# Nanobody replacements against the KEOPS complex Pcc1-like subunit

The target was the KEOPS complex Pcc1-like subunit from Halobacteria.

Target sequence: MARAHDAVLSFSFEDERRARIVERSVRPEVGQIAGDRTTASLDREGETVTVTVSADDLVALRAGINTWSTLVSVGERADAVATGRY

Starting nanobody, numbered sequentially along the chain: QVQLVESGGGLVQPGGSLRLSCAASGFTFSDYWVGWFRQDPGKEREFVAALLRSHSVEAYADSVKGRFTISRDNAKNTLYLQMNNPKPEDTAVYYCAREKDLDPDDFDFDFDYWGQGTQVTVSS

Predicted structure:
């Protein structure tokens, strides 16, 4: 059964390699972060990583959007440090 | 003072297009989450689309992904929702909203400023 609310978050990276690295960094969290009021799924096509959050209400949806955008940001920063790109 | 004024609503045919505008004053869009919501009479308000504060992240309800596009013009301090290929189920009052200030002293998680709404009707 679909939950009452969903959001599709799209994260665009400068190239496919960056997107793949970030995807691999955050994929383990998919099952760990999902709770009674939210679920999430993760996908990557080319240089875009997509997270779909489903939630029972708007409060839970907003919390899920914040959590996943933060997770992806952390993964992106970790990659930048590891490669010395900045 | 913070104000949000929606415009651009009206009647549209299925498969057509319509662009909604939200003129903002009293704050800078890039400092806040801003987004679009919609509501049918007697029902709960539902999420449509948002721009996160970092500007490169767009969020869409799955039901509108690929058909609607959120954007902004920082020079005009205006948020847009481009509605392509609308369907009868997209009929609703559309609201523009800004997230509540995330100051550590205030933590309610609702959006704290809303426009008056603009009616979109998709004929069947």
């Amino acid at each position: 059964m679909a939950r009452a609310h969903d959001a599709v978050l799209s994260f665009s990276f400068e190239d496919e390699r960056r997107a793949r690295i970030v995807e691999r960094s955050v994929r383990p969290e998919v099952g760990q972060i999902a709770g009674d009021r939210t679920t999430a799924s993760l996908d990557r096509e080319g240089e875009t990583v997509t997270v779909t959050v489903s939630a029972d209400d708007l409060v839970a949806l907003r919390a899920g959007i914040n959590t996943w955008s933060t997770l992806v940001s952390v993964g992106e920063r970790a990659d930048a440090v590891a490669t010395g790109r900045y | 003072q913070v104000q949000l004024v929606e415009s651009g609503g009206g009647l549209v045919q299925p498969g057509g297009s319509l662009r909604l505008s939200c003129a903002a004053s009293g704050f800078t869009f890039s400092d806040y989450w801003v987004g679009w919501f919609r509501q049918d009479p007697g029902k709960e308000r539902e999420f449509v689309a948002a721009l996160l504060r970092s500007h490169s992240v767009e969020a869409y309800a799955d039901s509108v992904k690929g058909r609607f596009t959120i954007s902004r013009d920082n020079a005009k301090n205006t948020l847009y929702l481009q509605m392509n290929n609308p369907k009868p189920e997209d009929t609703a009052v559309y609201y523009c909203a800004r997230e509540k200030d995330l100051d550590p002293d205030d933590f309610d998680f609702d959006f704290d400023y809303w426009g008056q709404g603009t009616q979109v009707t998709v004929s069947s």

Every structure and binding outcome here was computed, and none was measured.

## CDR2 and the target's strand

The first design carried V57I/E58H. In the starting nanobody, which served as the reference, Val57 lay against target Phe11, and Glu58 formed a backbone-to-backbone hydrogen bond with target Ser10. Benchmarked against the reference, the variant ranked far lower for predicted binding. It could not be placed reliably on the target, so there were no new contacts to show which replacement was responsible.

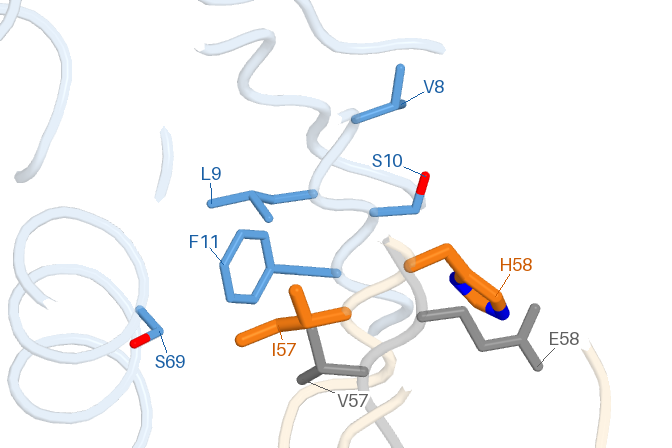
V57I/E58H near target Val8, Leu9, Ser10 and Phe11, with old side chains in gray, new ones in orange and target residues in blue. Dashes in these pictures mark polar contacts in a single prediction; the text counts only contacts that most of the models share.

Next came A59T/D110E. Binder Ala59 rested on target Leu9, while Asp110 in CDR3 only grazed target Val59. The binder bearing this pair was predicted to stick far worse than the reference, and no dependable binding geometry emerged. Both replacements added bulk, so crowding was possible at either site.

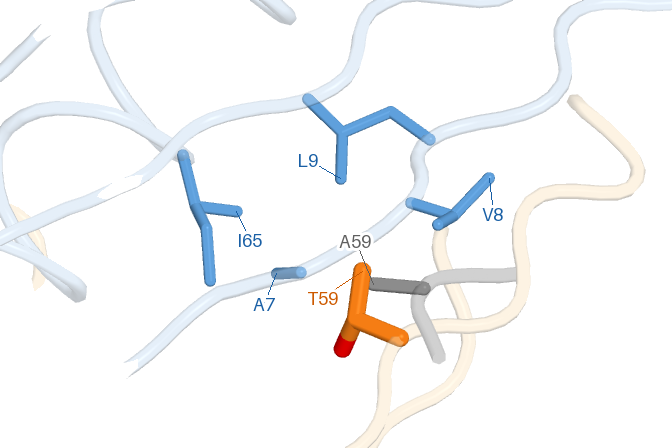
A59T beside target Ala7, Val8, Leu9 and Ile65.

## CDR3 around target Arg62

L102F/F109V changed two hydrophobic binder residues that each brushed Arg62, on the target's helix. Predicted binding stayed about where it was, and the reference was kept. Phe102 made no persistent contact, while Val109 settled against Arg62. Position 109 apparently did not need an aromatic ring.

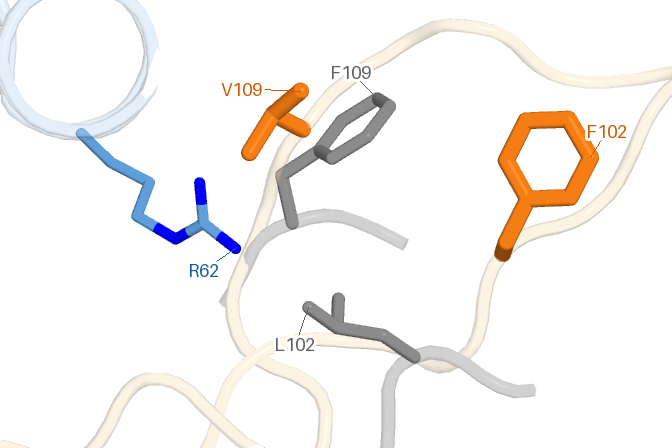
L102F/F109V around target Arg62.

L102M then replaced that lightly contacting leucine on its own. Afterward, the binder showed rough parity with the reference in computed affinity, and the replacement was not retained. Met102 had no lasting target contact, although binder Lys65 gained a hydrogen bond to target Ser10. With both phenylalanine and methionine disengaged, position 102 seemed to contribute little.

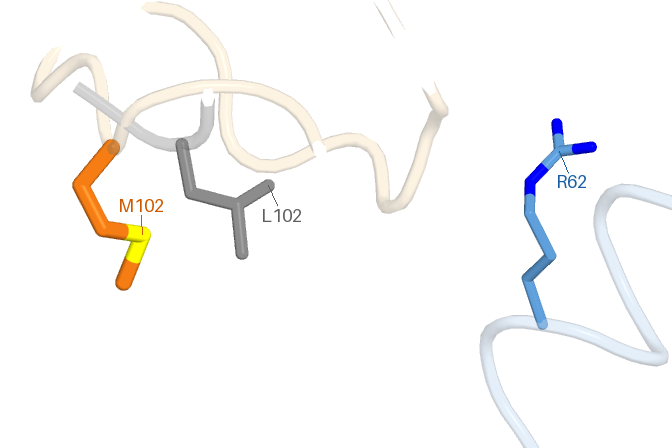
L102M near target Arg62.

F109Q exchanged the binder ring that skimmed target Arg62 for a polar amide. This design outperformed the reference in predicted binding and took its place. Gln109 made a backbone-mediated hydrogen bond with Arg62, and binder Trp33 gained a hydrogen bond to target Asn66. A flexible polar residue probably suited the surroundings of a charged arginine better than a ring that hardly used its hydrophobic surface. F109Q was carried into all later designs.

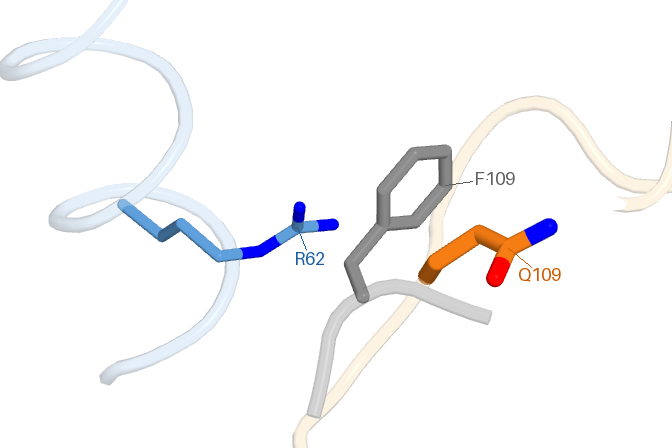
F109Q next to target Arg62.

## Binder position 52 and the target's helix

In the reference, binder Leu52 sat against target Ile65, and Phe111 against target Arg62. With L52F/F111M, predicted affinity fell. Phe52 spread across target Ile65, Asn66 and Ser69, Met111 stayed on Arg62, and binder Phe47 also reached Ile65. The wider contact did not amount to a better fit. The ring at 52 may have been too bulky, or the ring at 111 may have been missed.

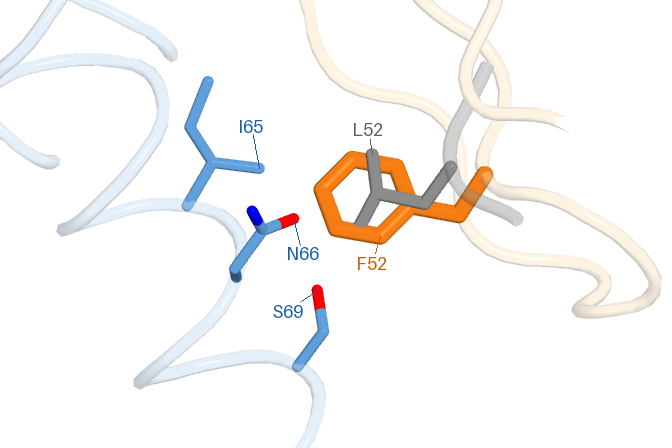
L52F facing target Ile65, Asn66 and Ser69.

L52S/F111W revisited the same positions, shrinking the residue on target Ile65 and enlarging the one on target Arg62. Compared with the reference, it ranked lower for predicted binding. Ser52 no longer held any contact, while Trp111 remained on Arg62. Binder Trp33 touched target Ser69 but lost its hydrogen bond to Asn66. Binder Phe47 reached target Ile65, and Asp106 gained a backbone hydrogen bond with target Arg62. Serine was plausibly too small and polar to cover the helix, though the tryptophan could have shared the blame.

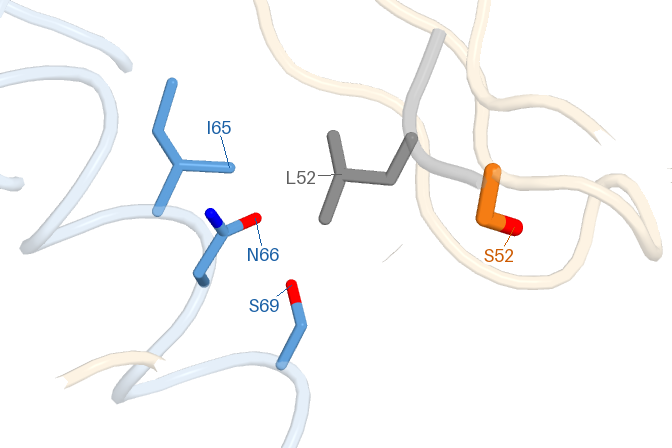
L52S opposite target Ile65, Asn66 and Ser69.

L52Y/E58R again replaced the leucine on target Ile65, together with binder Glu58, which by now only skirted target Val8, Leu9 and Ser10. This binder was predicted to hold the target less well than the reference. Tyr52 touched Asn66 instead of Ile65, Arg58 remained as peripheral as the glutamate, and binder Glu99 gained packing against target Arg62. Losing the hydrophobic contact with Ile65 without a suitable substitute was one possible cause, but the charge reversal at 58 could not be excluded.

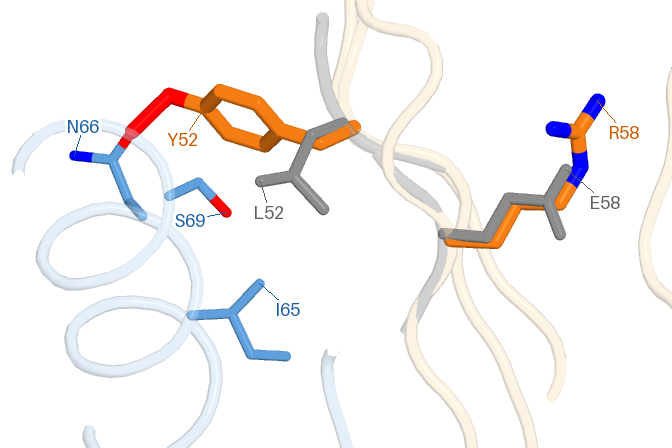
L52Y/E58R, with target Ile65, Asn66 and Ser69 drawn.

## Between the target's strand and helix

V57I/A59R enlarged the binder residues lying on target Phe11 and Leu9, respectively. Computed binding went down sharply, and the complex had no trustworthy arrangement. A long, charged arginine would be hard to accommodate where a methyl group had met a leucine. However, V57I had now appeared in two heavily penalized pairs, so it remained a suspect too.

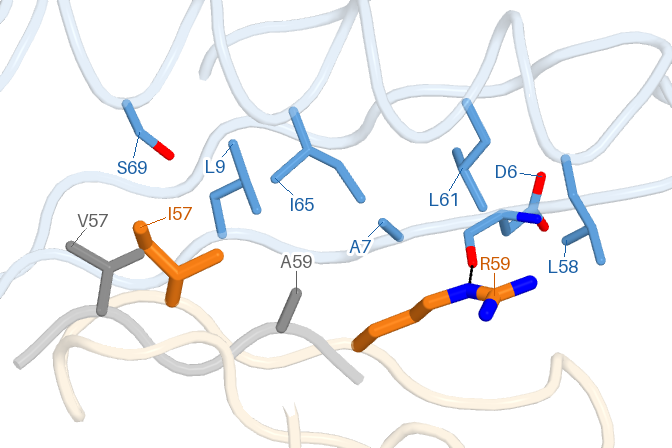
V57I/A59R among target Ala7, Leu9, Leu58, Leu61 and Ile65.

A59I changed only the alanine on target Leu9. After this replacement, the binder showed a loss in predicted affinity relative to the reference. Ile59 touched both target Leu9 and Ile65, while binder Glu99 and Phe107 gained contacts with target Arg62 and Ala63, respectively. But binder Leu52 lost target Ile65, the hydrogen bond from binder Trp33 to target Asn66 disappeared, and binder Asp62 came close to the like-charged target Asp6. Even a hydrophobic enlargement seemed to displace its neighbors. Together with the threonine and arginine designs, this suggested that position 59 had little spare room.

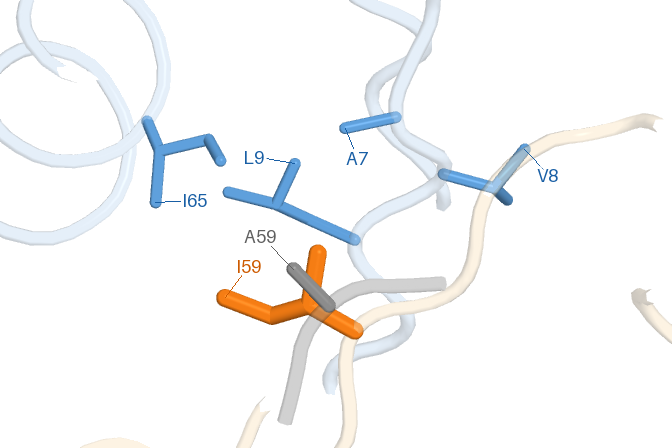
A59I between target Leu9 and Ile65, with Ala7 and Val8 also drawn.

## The three loops along the target surface

W33T/D110T altered CDR1 and CDR3 together. Binder Trp33 lay against target Arg62 and Ile65 and hydrogen-bonded to Asn66, while binder Asp110 now rested on target Val59. The design badly underperformed the reference in predicted binding, and its position on the target was uncertain. Threonine could hardly span what the tryptophan had covered, although the effect of D110T could not be separated out.

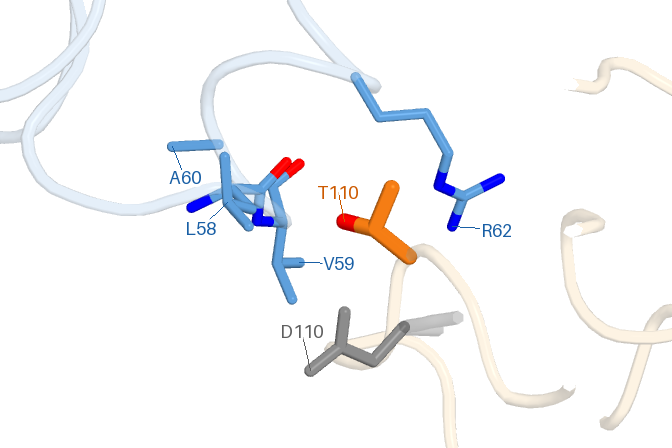
D110T near target Leu58, Val59, Ala60 and Arg62, with the variant laid onto the earlier design's pose.

L52F/D108S replaced the leucine on target Ile65 and a CDR3 aspartate that made only glancing contact with target Val59. With these changes, modelled affinity fell steeply, and no credible docking remained. All three designs with an aromatic residue at 52 had now lost ground. This one fared worse than L52F/F111M, hinting that Asp108 mattered, perhaps for loop shape, in a way its contacts did not reveal.

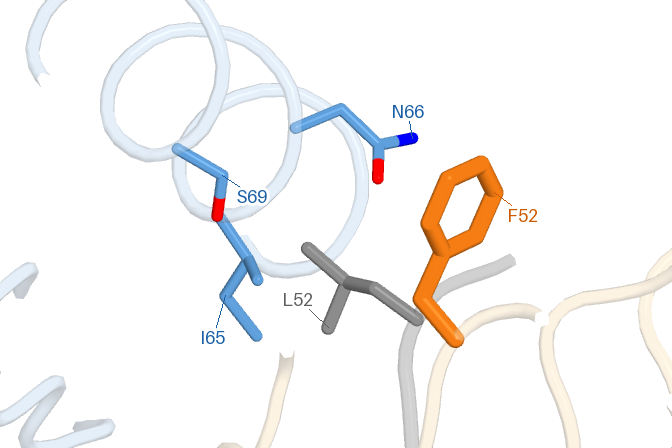
L52F near target Ile65, Asn66 and Ser69, with the variant superimposed on the earlier design's pose.

L52I/V57E changed the binder side chains on target Ile65 and Phe11, respectively. It ranked about equally with the reference for predicted binding and was not adopted. Ile52 kept Ile65 and added target Leu9, while Glu57 still lay against Phe11. Position 52 seemed to accept another branched aliphatic residue. Position 57 was perhaps exposed enough for glutamate's carbon chain to touch the ring while its charge stayed in water.

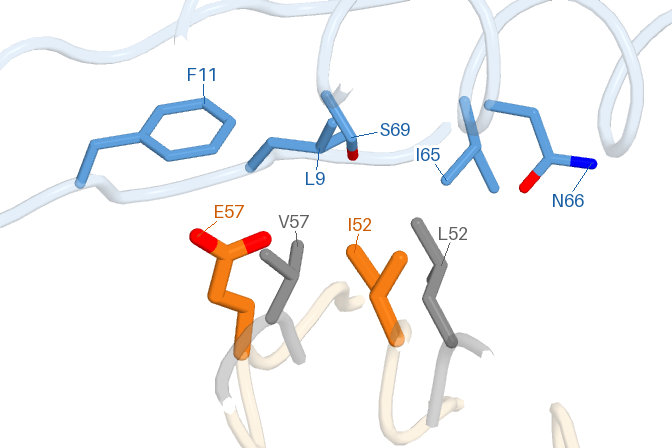
L52I/V57E alongside target Leu9, Phe11, Ile65, Asn66 and Ser69.

V57T/E99A replaced the valine on target Phe11 and a CDR3 glutamate that formed a salt bridge with target Arg62. The binder bearing both was predicted to stick better than the reference and became the new reference. Thr57 touched target Leu9 as well as Phe11, and Ala99 lay against Arg62. Binder Phe47, Phe107 and Phe111 gained contacts with target Ile65, Ala63 and Leu58, respectively, while binder Trp33 lost Ile65.

The salt bridge was evidently dispensable in this combination. Trimming the glutamate may have let CDR3 settle more closely on the helix, while threonine offered valine's shape with more polarity. Neither replacement was tested alone, and both were carried forward.

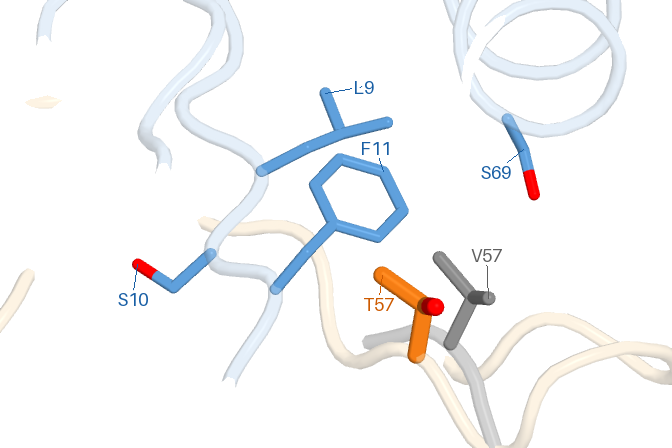
V57T near target Leu9, Ser10, Phe11 and Ser69.

W33Y changed only the CDR1 tryptophan, which still lay against target Arg62 and hydrogen-bonded to Asn66. Predicted binding dropped far below the reference, leaving no reliable model of the complex. Tyrosine is also aromatic and can donate a hydrogen bond, but its ring is smaller and its donor sits elsewhere. The site probably depended on the size and geometry of the indole, which also fitted the earlier result with threonine.

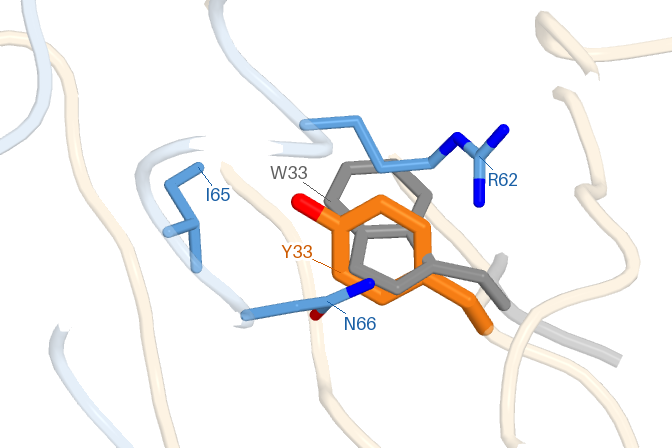
W33Y by target Arg62, Ile65 and Asn66, with the variant overlaid on the earlier design's pose.

V34I/L52V changed binder Val34, which had no consistent target contact, and Leu52, which sat against target Ile65. After these replacements, the binder showed a gain in predicted affinity and became the reference. Ile34 stayed out of the interface, and Val52 touched target Ser69 instead of Ile65. Binder Asp106 and Phe107 gained backbone hydrogen bonds with target Arg62, and Phe107 also met target Asn66. Contact between position 52 and Ile65 was therefore not essential. A compact valine may have let the loops seat better while still touching the helix, or Ile34 may have adjusted the nanobody's internal packing.

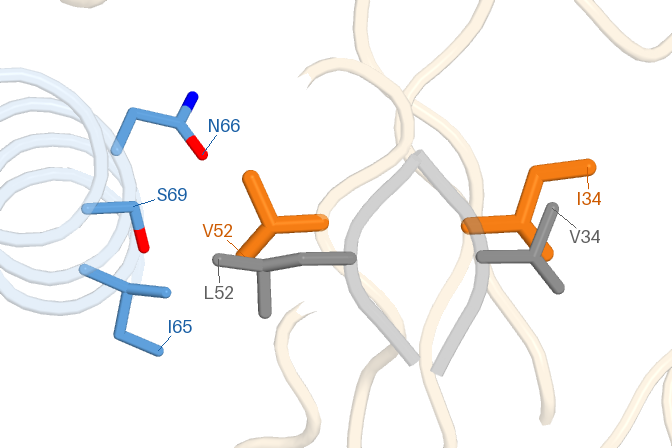
V34I/L52V, with target Ile65, Asn66 and Ser69 drawn.

## The interface as a whole

That design was the best overall, combining V34I/L52V/V57T/E99A/F109Q. Its predicted binding was far better than that of the starting nanobody, although its modelled interface was only moderately certain.

Final nanobody: QVQLVESGGGLVQPGGSLRLSCAASGFTFSDYWIGWFRQDPGKEREFVAALVRSHSTEAYADSVKGRFTISRDNAKNTLYLQMNNPKPEDTAVYYCARAKDLDPDDFDQDFDYWGQGTQVTVSS

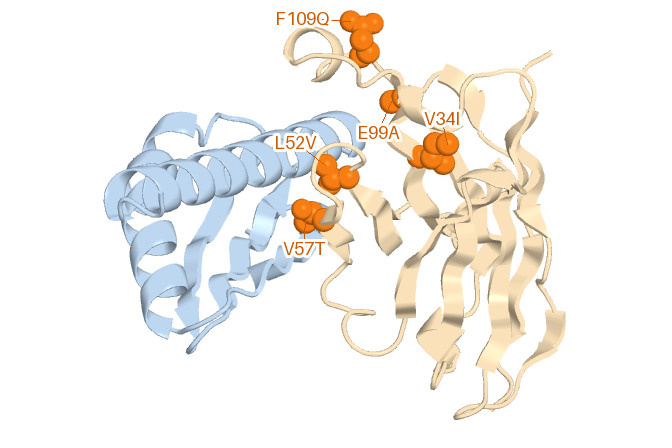
The whole final complex, with the target in pale blue, the binder in pale orange and side chains that differ from the start as orange spheres.

The predictions favored a binder that surrounded target Arg62. Binder Trp33, Ala99 and Phe111 lay against it, Asp101 supplied a salt bridge, and Lys100, Asp106, Phe107 and Gln109 made backbone-mediated hydrogen bonds with it. Trp33 and Asp101 also hydrogen-bonded to target Asn66. Nearby, binder Phe37, Phe47 and Phe111 together covered the hydrophobic target residues Leu58, Val59, Leu61 and Ile65. Along the target's strand, binder Tyr60 paired its backbone with Val8, supported by binder Asp62 and Lys65, while binder Thr57 and Ala59 covered target Leu9 and Phe11.

The clearest predicted preferences, from single replacements, were tryptophan at binder position 33, a small alanine at 59 and polar glutamine at 109. Paired replacements more tentatively favored a compact aliphatic residue at 52, threonine at 57 and alanine at 99, while 102 appeared permissive.

The predictions argued against replacing Trp33 or enlarging Ala59. Less conclusively, they disfavored aromatics or serine at 52, isoleucine at 57, and changes to binder Glu58, Asp108, Asp110 or Phe111. Overall, they favored modest side chains that let the loops sit close to the helix over larger ones that merely touched more of it.